# Paired swaps in an antibody Fv modelled against L-rhamnose mutarotase

The target was L-rhamnose mutarotase from Enterococcus faecalis. Its site comprised an extended loop, neighboring helices and part of a sheet, with many acidic side chains.

Target sequence: MIKKAFCMQVYPDQHAEYQRRHEKLWPEMRQMLKEHGAIKYQIFLNPETSTLFGYLEIEDEARWEQIALTPINQKWWNYMEDIMETNPDCSPMTAELKKVFEL

Starting Fv: VH: QVQLVQSGAEVKKPGSSVKVSCKASGYTKTNLRISWVRQAPGQGLEYLGIIKFKTGRENYNEKFKGRVTITADKSTSTAYMELSSLRSEDTAVYYCARNGPGKDDESGPFDVWGQGTMVTVSS VL: DVVMTQSPLSLPVTLGQPASISCRSSQSLSSIFSFGRLYWFQQRPGQSPRRLIYKISGRDSGVPDRFSGSGSGTDFTLKISRVEAEDVGVYYCMQVLQKSATFGQGTKLEIK

Modelled complex:
Amino acid sequence: MIKKAFCMQVYPDQHAEYQRRHEKLWPEMRQMLKEHGAIKYQIFLNPETSTLFGYLEIEDEARWEQIALTPINQKWWNYMEDIMETNPDCSPMTAELKKVFEL
Amino acid sequence: QVQLVQSGAEVKKPGSSVKVSCKASGYTKTNLRISWVRQAPGQGLEYLGIIKFKTGRENYNEKFKGRVTITADKSTSTAYMELSSLRSEDTAVYYCARNGPGKDDESGPFDVWGQGTMVTVSS
Amino acid sequence: DVVMTQSPLSLPVTLGQPASISCRSSQSLSSIFSFGRLYWFQQRPGQSPRRLIYKISGRDSGVPDRFSGSGSGTDFTLKISRVEAEDVGVYYCMQVLQKSATFGQGTKLEIK
């Protein structure tokens, strides 16, 4: 099991829409994430900075890395780009976080 | 087939501004995204920034922030790049290119390029 | 910023022989949501750039199968199995891991 933490940026006026889109996560997208090894996936929002903090547990890194090639993930990126910061390939702008403590 | 057609060559004096246009034709998707890239004579490619037509939001290469302005006109499917306070080092061919999330429909980053616009800055 | 370093910068090749271009990034191009944020472009003399390879190893439509990309982490390679006269030009690698795309310096391929 592999644990990952990261942050992303949602636009300041799109906090509620970000939450709504995830509450209504497309069934095909949910299935794709599970098929690629997602065990636990949580996203938290700091409303003061519009920073999203993600925590992810996955079964296998190589399988997980294949999500970017799936048509459903590319459709999801295209859908999400209008409410958050993205790279030139429409992927979320992401900063991976270093673990500095675990009890 | 999507094509990007840019405005013609320009000769400018130092301290002035230039505005280059890039018109997308054959485009039927809602999420057009246009990036700008320049190439000085005999040199490599340098990214300037991108605009998302749907939202009007831009991102710039930090090196050019404050001097470059990228805008879009959805009704004509045209992007514009304006570079101010021109210097001789800004002499280059300026390209626009389309960006997307994947292979199909919008084929990922920089999949379609304009023909380029030569901007010459000389006194 | 991610720095992309290409080697060699000049590549004279005999027609019909293989060619190999290296690209190294200053940091890993793998990320939590994507790997393979490495692309290859060809610019023939007097023309706009043309994308050849997407996501490390995928060939764009119309690109001959003599072109192949490979690599992982920080080290990537573009190979041409048999160089033809039409392959003359400058080849660039590019990354999109960060909010700005960055290109390598370019490798000028010439027929000797």
């Amino acid at each position: 099991m592999i644990k990952k933490a990261f942050c992303m940026q949602v636009y300041p006026d799109q906090h509620a829409e970000y939450q709504r889109r995830h509450e209504k996560l497309w069934p095909e997208m949910r299935q794709m994430l599970k098929e690629h090894g997602a065990i636990k996936y949580q996203i938290f929002l700091n409303p003061e900075t519009s920073t999203l903090f993600g925590y992810l547990e996955i079964e296998d890194e190589a399988r997980w890395e294949q999500i970017a090639l799936t048509p459903i993930n590319q459709k999801w990126w295209n859908y999400m780009e209008d409410i958050m910061e993205t790279n030139p390939d429409c992927s979320p702008m992401t900063a991976e976080l270093k673990k500095v403590f675990e009890l | 087939q999507v094509q990007l057609v840019q405005s013609g060559a320009e000769v400018k004096k130092p301290g002035s501004s230039v505005k280059v246009s890039c018109k997308a034709s054959g485009y039927t998707k809602t999420n057009l995204r246009i990036s700008w890239v320049r190439q000085a004579p005999g040199q490599g490619l340098e990214y300037l920034g991108i605009i998302k037509f749907k939202t009007g939001r831009e991102n710039y290469n930090e090196k050019f922030k404050g001097r470059v302005t990228i805008t879009a006109d959805k009704s004509t499917s045209t992007a514009y790049m304006e570079l101010s306070s021109l210097r001789s080092e800004d002499t280059a061919v300026y390209y626009c290119a389309r960006n997307g999330p994947g292979k199909d429909d919008e084929s990922g980053p920089f999949d379609v390029w304009g023909q380029g616009t030569m901007v010459t800055v000389s006194s | 910023d991610v720095v992309m370093t290409q080697s060699p910068l000049s590549l004279p090749v005999t027609l019909g022989q293989p060619a190999s271009i290296s690209c190294r990034s200053s940091q890993s191009l793998s990320s939590i949501f994507s790997f393979g944020r490495l692309y290859w472009f060809q610019q023939r003399p007097g023309q706009s750039p043309r994308r050849l390879i997407y996501k490390i190893s995928g060939r764009d439509s119309g690109v001959p199968d003599r072109f192949s990309g490979s690599g992982s982490g920080t080290d990537f390679t573009l190979k041409i199995s048999r160089v033809e006269a039409e392959d003359v030009g400058v080849y660039y690698c590019m990354q999109v891991l960060q909010k700005s795309a960055t290109f390598g310096q370019g490798t000028k391929l010439e027929i000797k």

All structures and binding outcomes described here came from computation, and none from experiment. Binder residues are prefixed HC (heavy chain) or LC (light chain), and unprefixed residues belong to the target. Numbering is sequential along each chain and follows no antibody scheme.

In the starting model, the HC faced N78, E81 and D82, the LC reached F6, E65 and L69, and both met the loop at P88 and D89. Each candidate was made from the template, meaning the best design up to that point.

## Candidate 1

LC I32V with LC V96I was predicted to be deleterious, and the template was kept. The shorter LC V32 retained its backbone hydrogen bonds to W64 and E96 but exchanged packing against L56 for T94. LC I96 stayed on P88 and lost D89. Either swap could have been responsible.

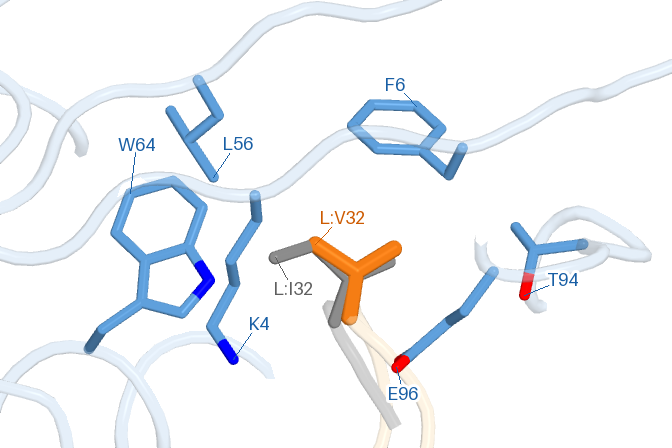
LC I32V near K4, F6, L56 and T94, with the old side chain gray, the new one orange and target residues blue. Dashes in these pictures mark polar contacts in a single prediction; the text counts only contacts that most of the models share.

## Candidate 2

HC K103L with LC K99V was predicted to be neutral and was not adopted. HC L103 settled against Q74 and K75, where lysine had only grazed Q74. LC V99 preserved the M93 packing and the hydrogen bond to N87, which used the binder's backbone and so did not require lysine.

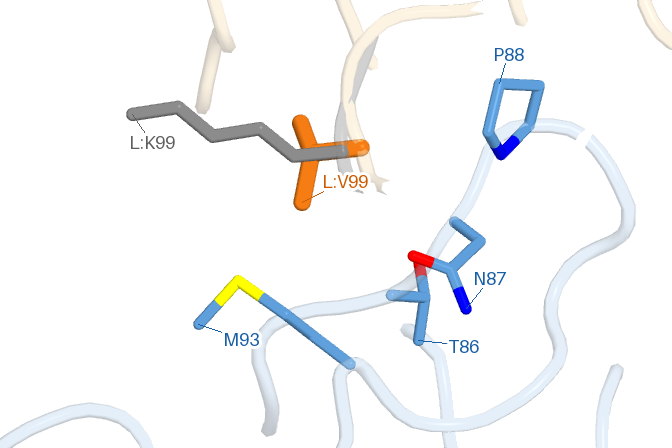
LC K99V beside N87 and M93.

## Candidate 3

With HC P101F and LC R37K, predicted affinity was higher, and this candidate became the template. LC K37 remained a positive partner for D89 and still hydrogen-bonded to S91. HC F101 merely brushed N78, whereas proline had rested on N78 and C90. These local contacts did not explain the gain, although a new salt bridge from HC K52 to E81 may have contributed.

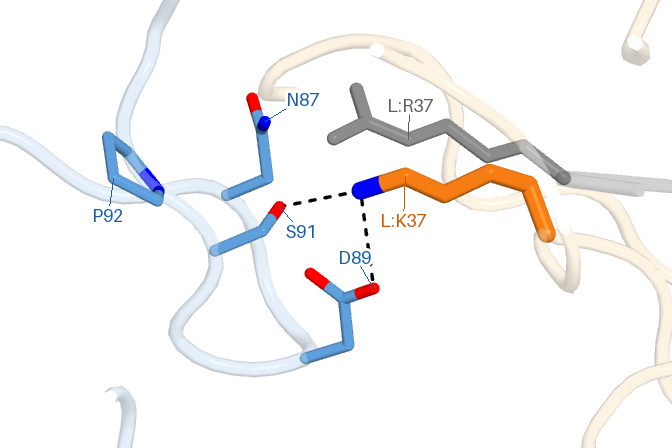
LC R37K beside D89 and S91.

## Candidate 4

HC D105G and LC F35S left predicted affinity essentially unchanged, so the template stood. Serine gave up the aromatic packing of LC F35 against E65 and L69, while HC G105 came just within reach of Q74. Polar contacts gained elsewhere, including HC R33 to N78, may have offset the lost packing.

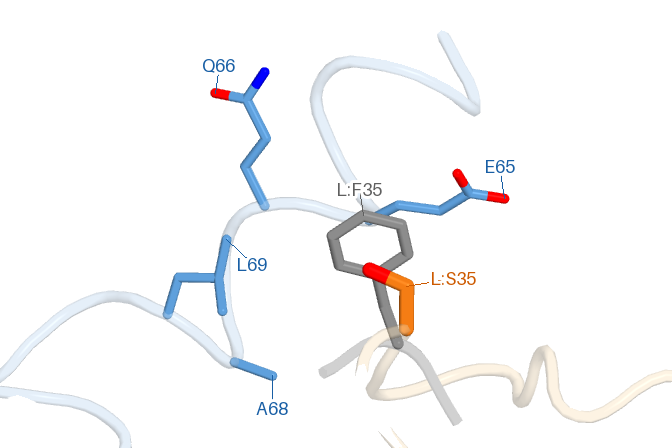
LC F35S near E65, A68 and L69.

## Candidate 5

LC K37A with LC Q98N was computed to be unfavorable and was discarded. Alanine removed the D89 salt bridge and the S91 hydrogen bond, and the pose shifted. LC N98 added a backbone hydrogen bond to N87. Depriving D89 of its countercharge was the likelier cause, though the swaps were not separated.

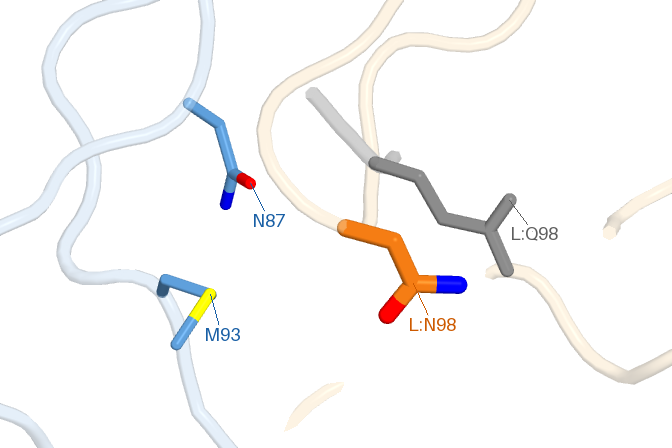
LC Q98N near N87 and M93.

## Candidate 6

After HC P109F and LC Q98T, predicted affinity was lower, and neither was retained. HC F109 lay against P88 and D89 as proline had, and LC T98 remained marginal at N87 and P88. The cost may have been indirect, since HC K52 lost hydrogen bonds to Y11 and the backbone of E81 and M84.

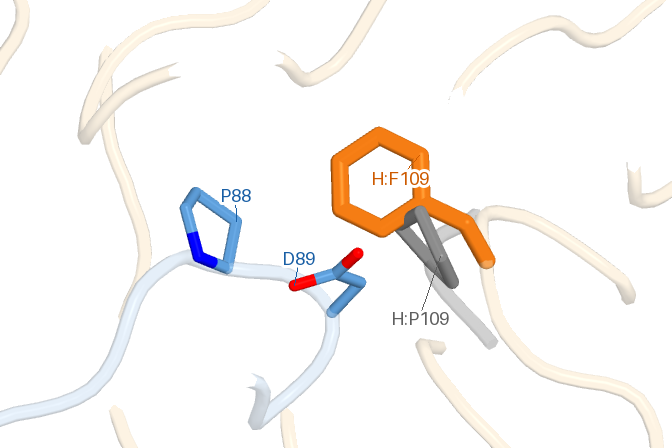
HC P109F beside P88 and D89.

## Candidate 7

LC V96I with LC L97G was predicted to be slightly beneficial, and both entered the template. The larger LC I96 covered P88 as well as D89, while LC G97 made only glancing contact. Elsewhere, HC Y47 met P88, and HC E106 met P71 and K75. Because LC V96I also appeared in the unfavorable candidate 1, any benefit from it probably depended on context.

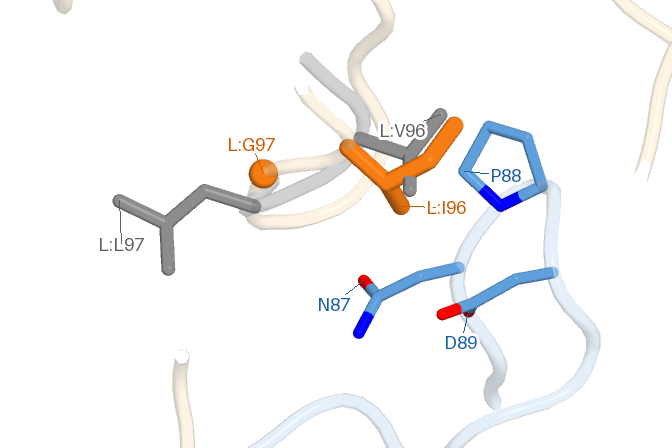
LC V96I and LC L97G near N87, P88 and D89.

## Candidate 8

The pair HC F101P and LC F35S was computed to be neutral, leaving the template in place. The restored proline packed against Q74 and C90, where phenylalanine had only skimmed N78. LC S35 kept E65 but lost Q66 and L69, so gains and losses may have cancelled.

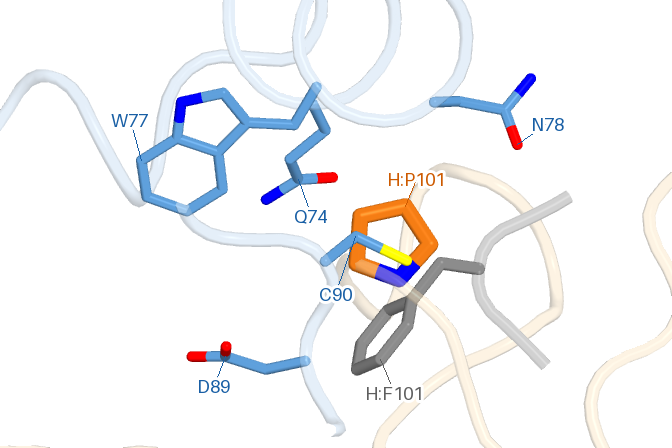
HC F101P near Q74, N78 and C90, with the old binder overlaid on the new pose.

## Candidate 9

HC N59L with LC I96K was predicted to be strongly deleterious and was rejected. No reliable binding pose emerged, so new contacts could not be assigned. Previously, HC N59 had been peripheral at E85 and T86, whereas LC I96 had packed against P88 and D89. Burying a charge in that packed position was a plausible cause, despite the nearby aspartate.

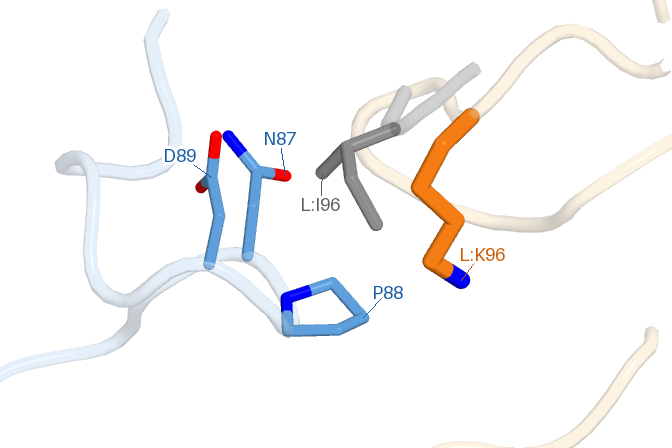
LC I96K with N87, P88 and D89.

## Candidate 10

With HC F101P and HC D105G, predicted affinity was slightly higher, and the template took both swaps. Each old residue had only grazed N78. Now HC P101 packed against it, and the backbones of HC G105 and HC S107 hydrogen-bonded to it, as did HC R33. Glycine's flexibility may have let the loop settle there. Both swaps had been neutral alongside LC F35S, so neither could be credited alone.

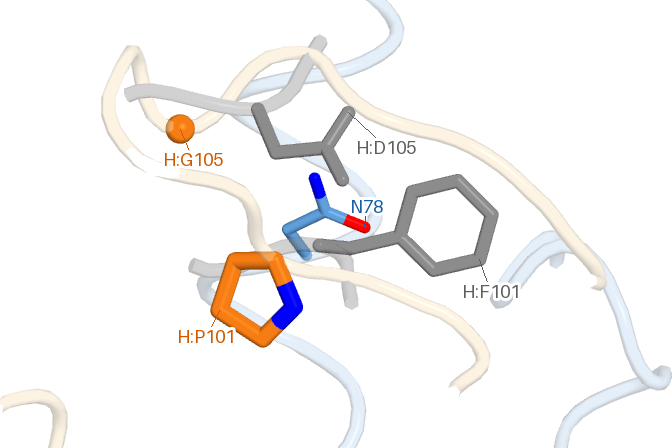
HC D105G and HC F101P near N78, with the old binder overlaid on the new pose.

## Candidate 11

HC N99F with HC G108Q was computed to be highly unfavorable and was dropped. HC F99 replaced a hydrogen bond to the P88 backbone with packing against P88 and D89, and HC Q108 found no stable partner. The pose moved, and HC R33 and HC K52 each lost contacts with E81, suggesting that the added bulk fitted poorly.

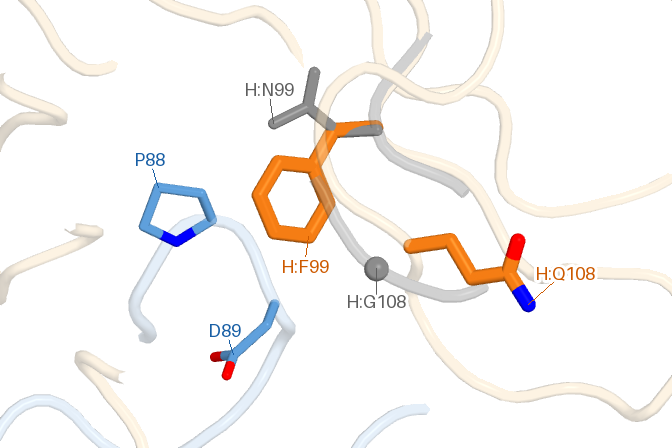
HC N99F and HC G108Q with P88 and D89, the old binder overlaid on the new pose.

## Candidate 12

HC R57M and HC S107N lowered predicted affinity, and the template was retained. Methionine lay against Y11 as arginine had. HC N107 exchanged a backbone hydrogen bond to N78 for bonds to Q74 and packing against C90. HC G105 also lost its N78 bond, so the new contacts may have displaced a more favorable loop arrangement.

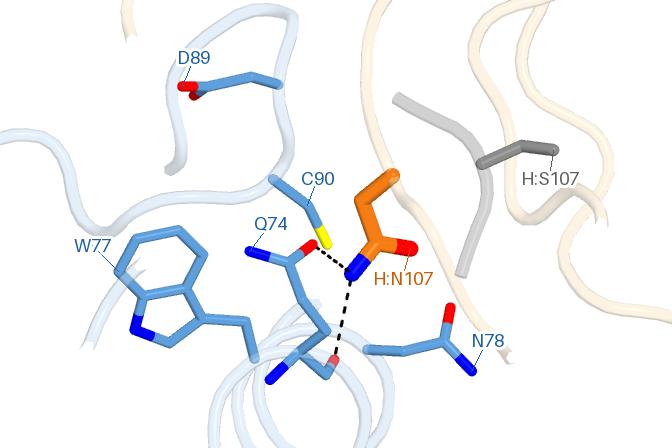
HC S107N near Q74, N78 and C90, with the old binder overlaid on the new pose.

## Candidate 13

HC K52S with HC E106T was predicted to be neutral and was not carried forward. Serine lost the lysine's hydrogen bonds to Y11, E81, M84 and T86, along with its E81 salt bridge. HC T106 still touched P71 and K75 but could not pair with the latter's charge. New hydrogen bonds from HC N31 to E81 and HC R33 to the N87 backbone perhaps compensated.

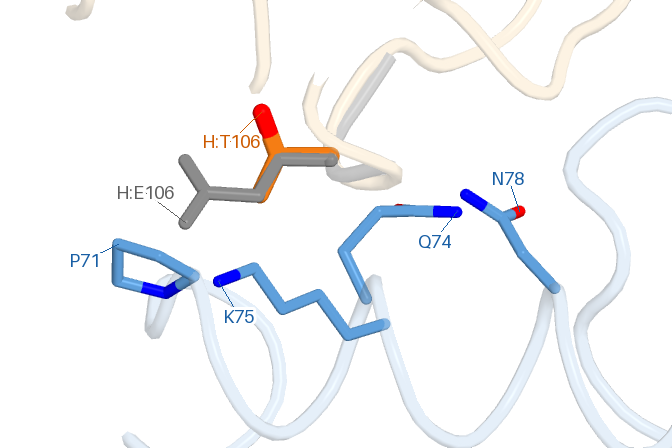
HC E106T beside P71 and K75.

## Candidate 14

LC S30N with LC S100Y was computed to be unfavorable and was set aside. LC N30 remained at the fringe near E65, and LC Y100 lost serine's faint contact with P88. The pose shifted, and HC N99 lost its bond to the P88 backbone, suggesting an indirect cost.

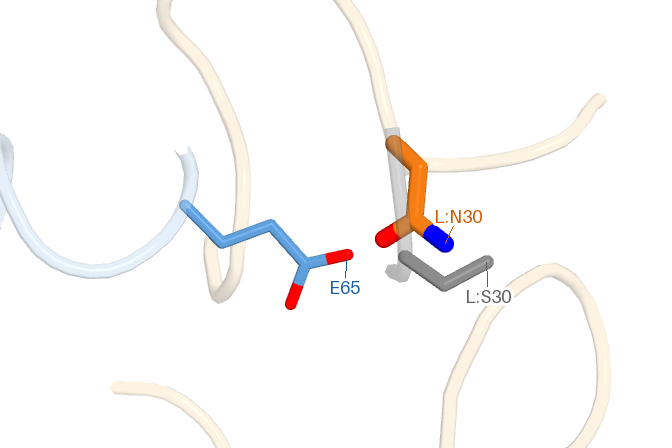
LC S30N near E65.

## Candidate 15

For LC Q98G with LC S100Y, predicted affinity was lower, and the template stood. Glycine gave up the glutamine's packing and hydrogen bond at T94, while tyrosine again made no lasting contact. As in candidate 14, the HC N99 bond to P88 and the HC K52 salt bridge to E81 disappeared, implicating the shared tyrosine without isolating it.

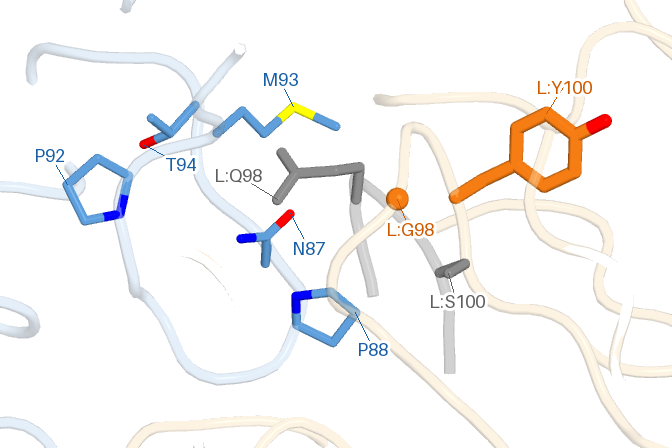
LC Q98G and LC S100Y with N87, P88, M93 and T94.

## Candidate 16

HC N99K with LC F33M gave much lower predicted affinity and was rejected. HC K99 lay against D89 and C90 but lost the P88 backbone bond and formed no salt bridge. LC M33 kept F6 and E96 but not T94. Together with candidate 11, this suggested that HC position 99 suited a short, polar side chain.

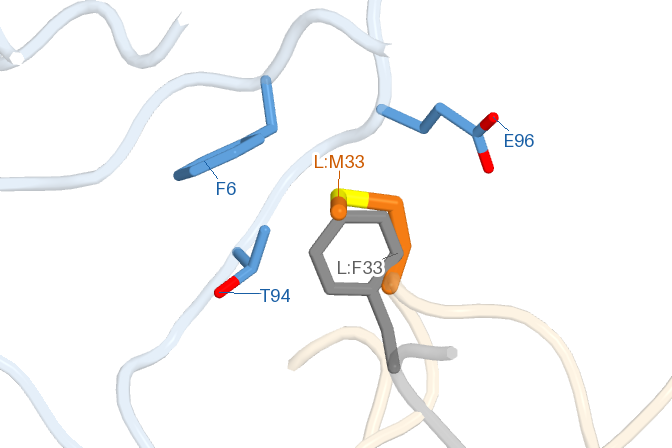
LC F33M near F6, T94 and E96.

## Candidate 17

HC K52S with LC S31D was predicted to be strongly deleterious, and neither was kept. HC S52 again lacked the lysine's polar network, and LC D31 skimmed T94 where serine had skimmed E65. Since HC K52S had been tolerated in candidate 13, repulsion between the new aspartate and the acidic surface was a reasonable inference, perhaps compounded by the lost lysine.

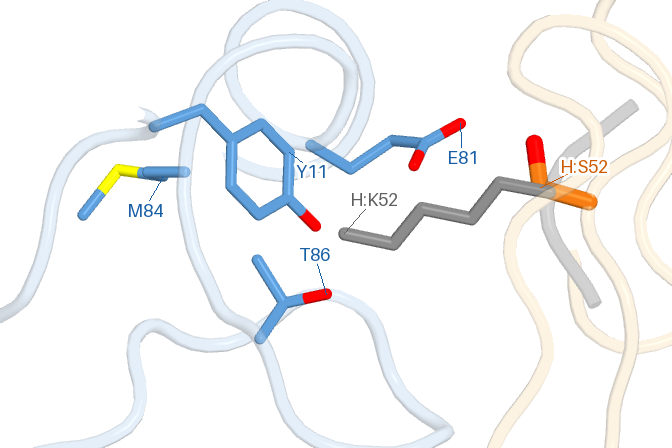
HC K52S near Y11, E81, M84 and T86.

## Candidate 18

LC K55M with LC K99Y was computed to be unfavorable and was not adopted. Methionine stayed against L69 but lost hydrogen bonds to Q74 and the A68 backbone. Tyrosine kept M93 but lost the E85 salt bridge and the backbone bond to N87. The remaining packing apparently could not replace these polar contacts.

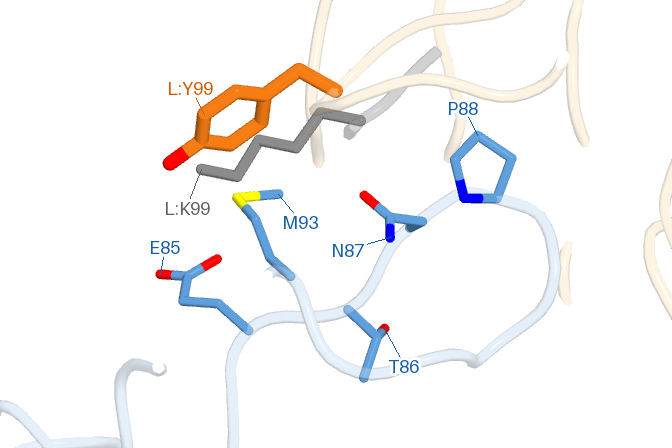
LC K99Y near E85, N87 and M93.

## Final design and preferences of the site

Candidate 10 was the best overall, with much higher predicted affinity than the starting Fv and a confidently modelled interface. It carried HC D105G, LC R37K, LC V96I and LC L97G, with HC position 101 returned to proline.

Final Fv: VH: QVQLVQSGAEVKKPGSSVKVSCKASGYTKTNLRISWVRQAPGQGLEYLGIIKFKTGRENYNEKFKGRVTITADKSTSTAYMELSSLRSEDTAVYYCARNGPGKDGESGPFDVWGQGTMVTVSS VL: DVVMTQSPLSLPVTLGQPASISCRSSQSLSSIFSFGKLYWFQQRPGQSPRRLIYKISGRDSGVPDRFSGSGSGTDFTLKISRVEAEDVGVYYCMQIGQKSATFGQGTKLEIK

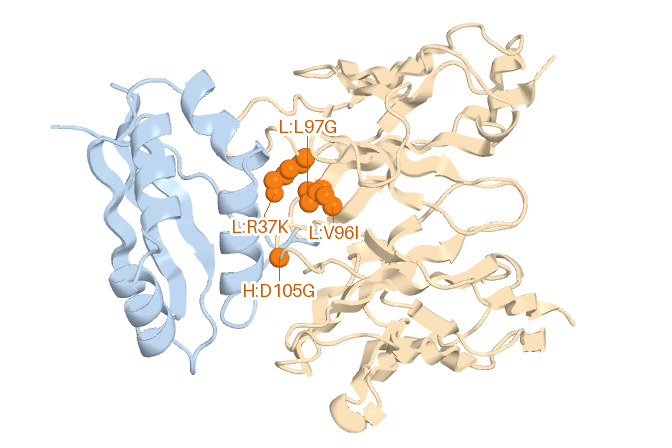
The final complex, with the target pale blue, the binder pale orange and side chains that differ from the start as orange spheres.

The predictions favored a close fit around P88 and D89: a short hydrogen-bonding side chain at HC N99, an aliphatic one at LC I96, and a positive charge at LC K37. At N78, they slightly favored HC P101 together with a flexible HC G105, a combination in which the loop's backbone made hydrogen bonds.

Around this center, the favored design matched E81, D82 and E85 with basic residues at HC R33, HC K52, HC K54 and LC K99, and bonded to A68 and Q74 through LC K55. LC I32 and LC F33 supplied hydrophobic packing near W64 and F6. Not every contact appeared essential, since HC K52, LC F35 and LC K99 were each replaced in neutral candidates.

The predictions disfavored long or bulky residues at HC 99, lysine at LC 96, alanine at LC 37, aspartate at LC 31 and tyrosine at LC 100. Because every swap was made in a pair, these single-position preferences remained inferences.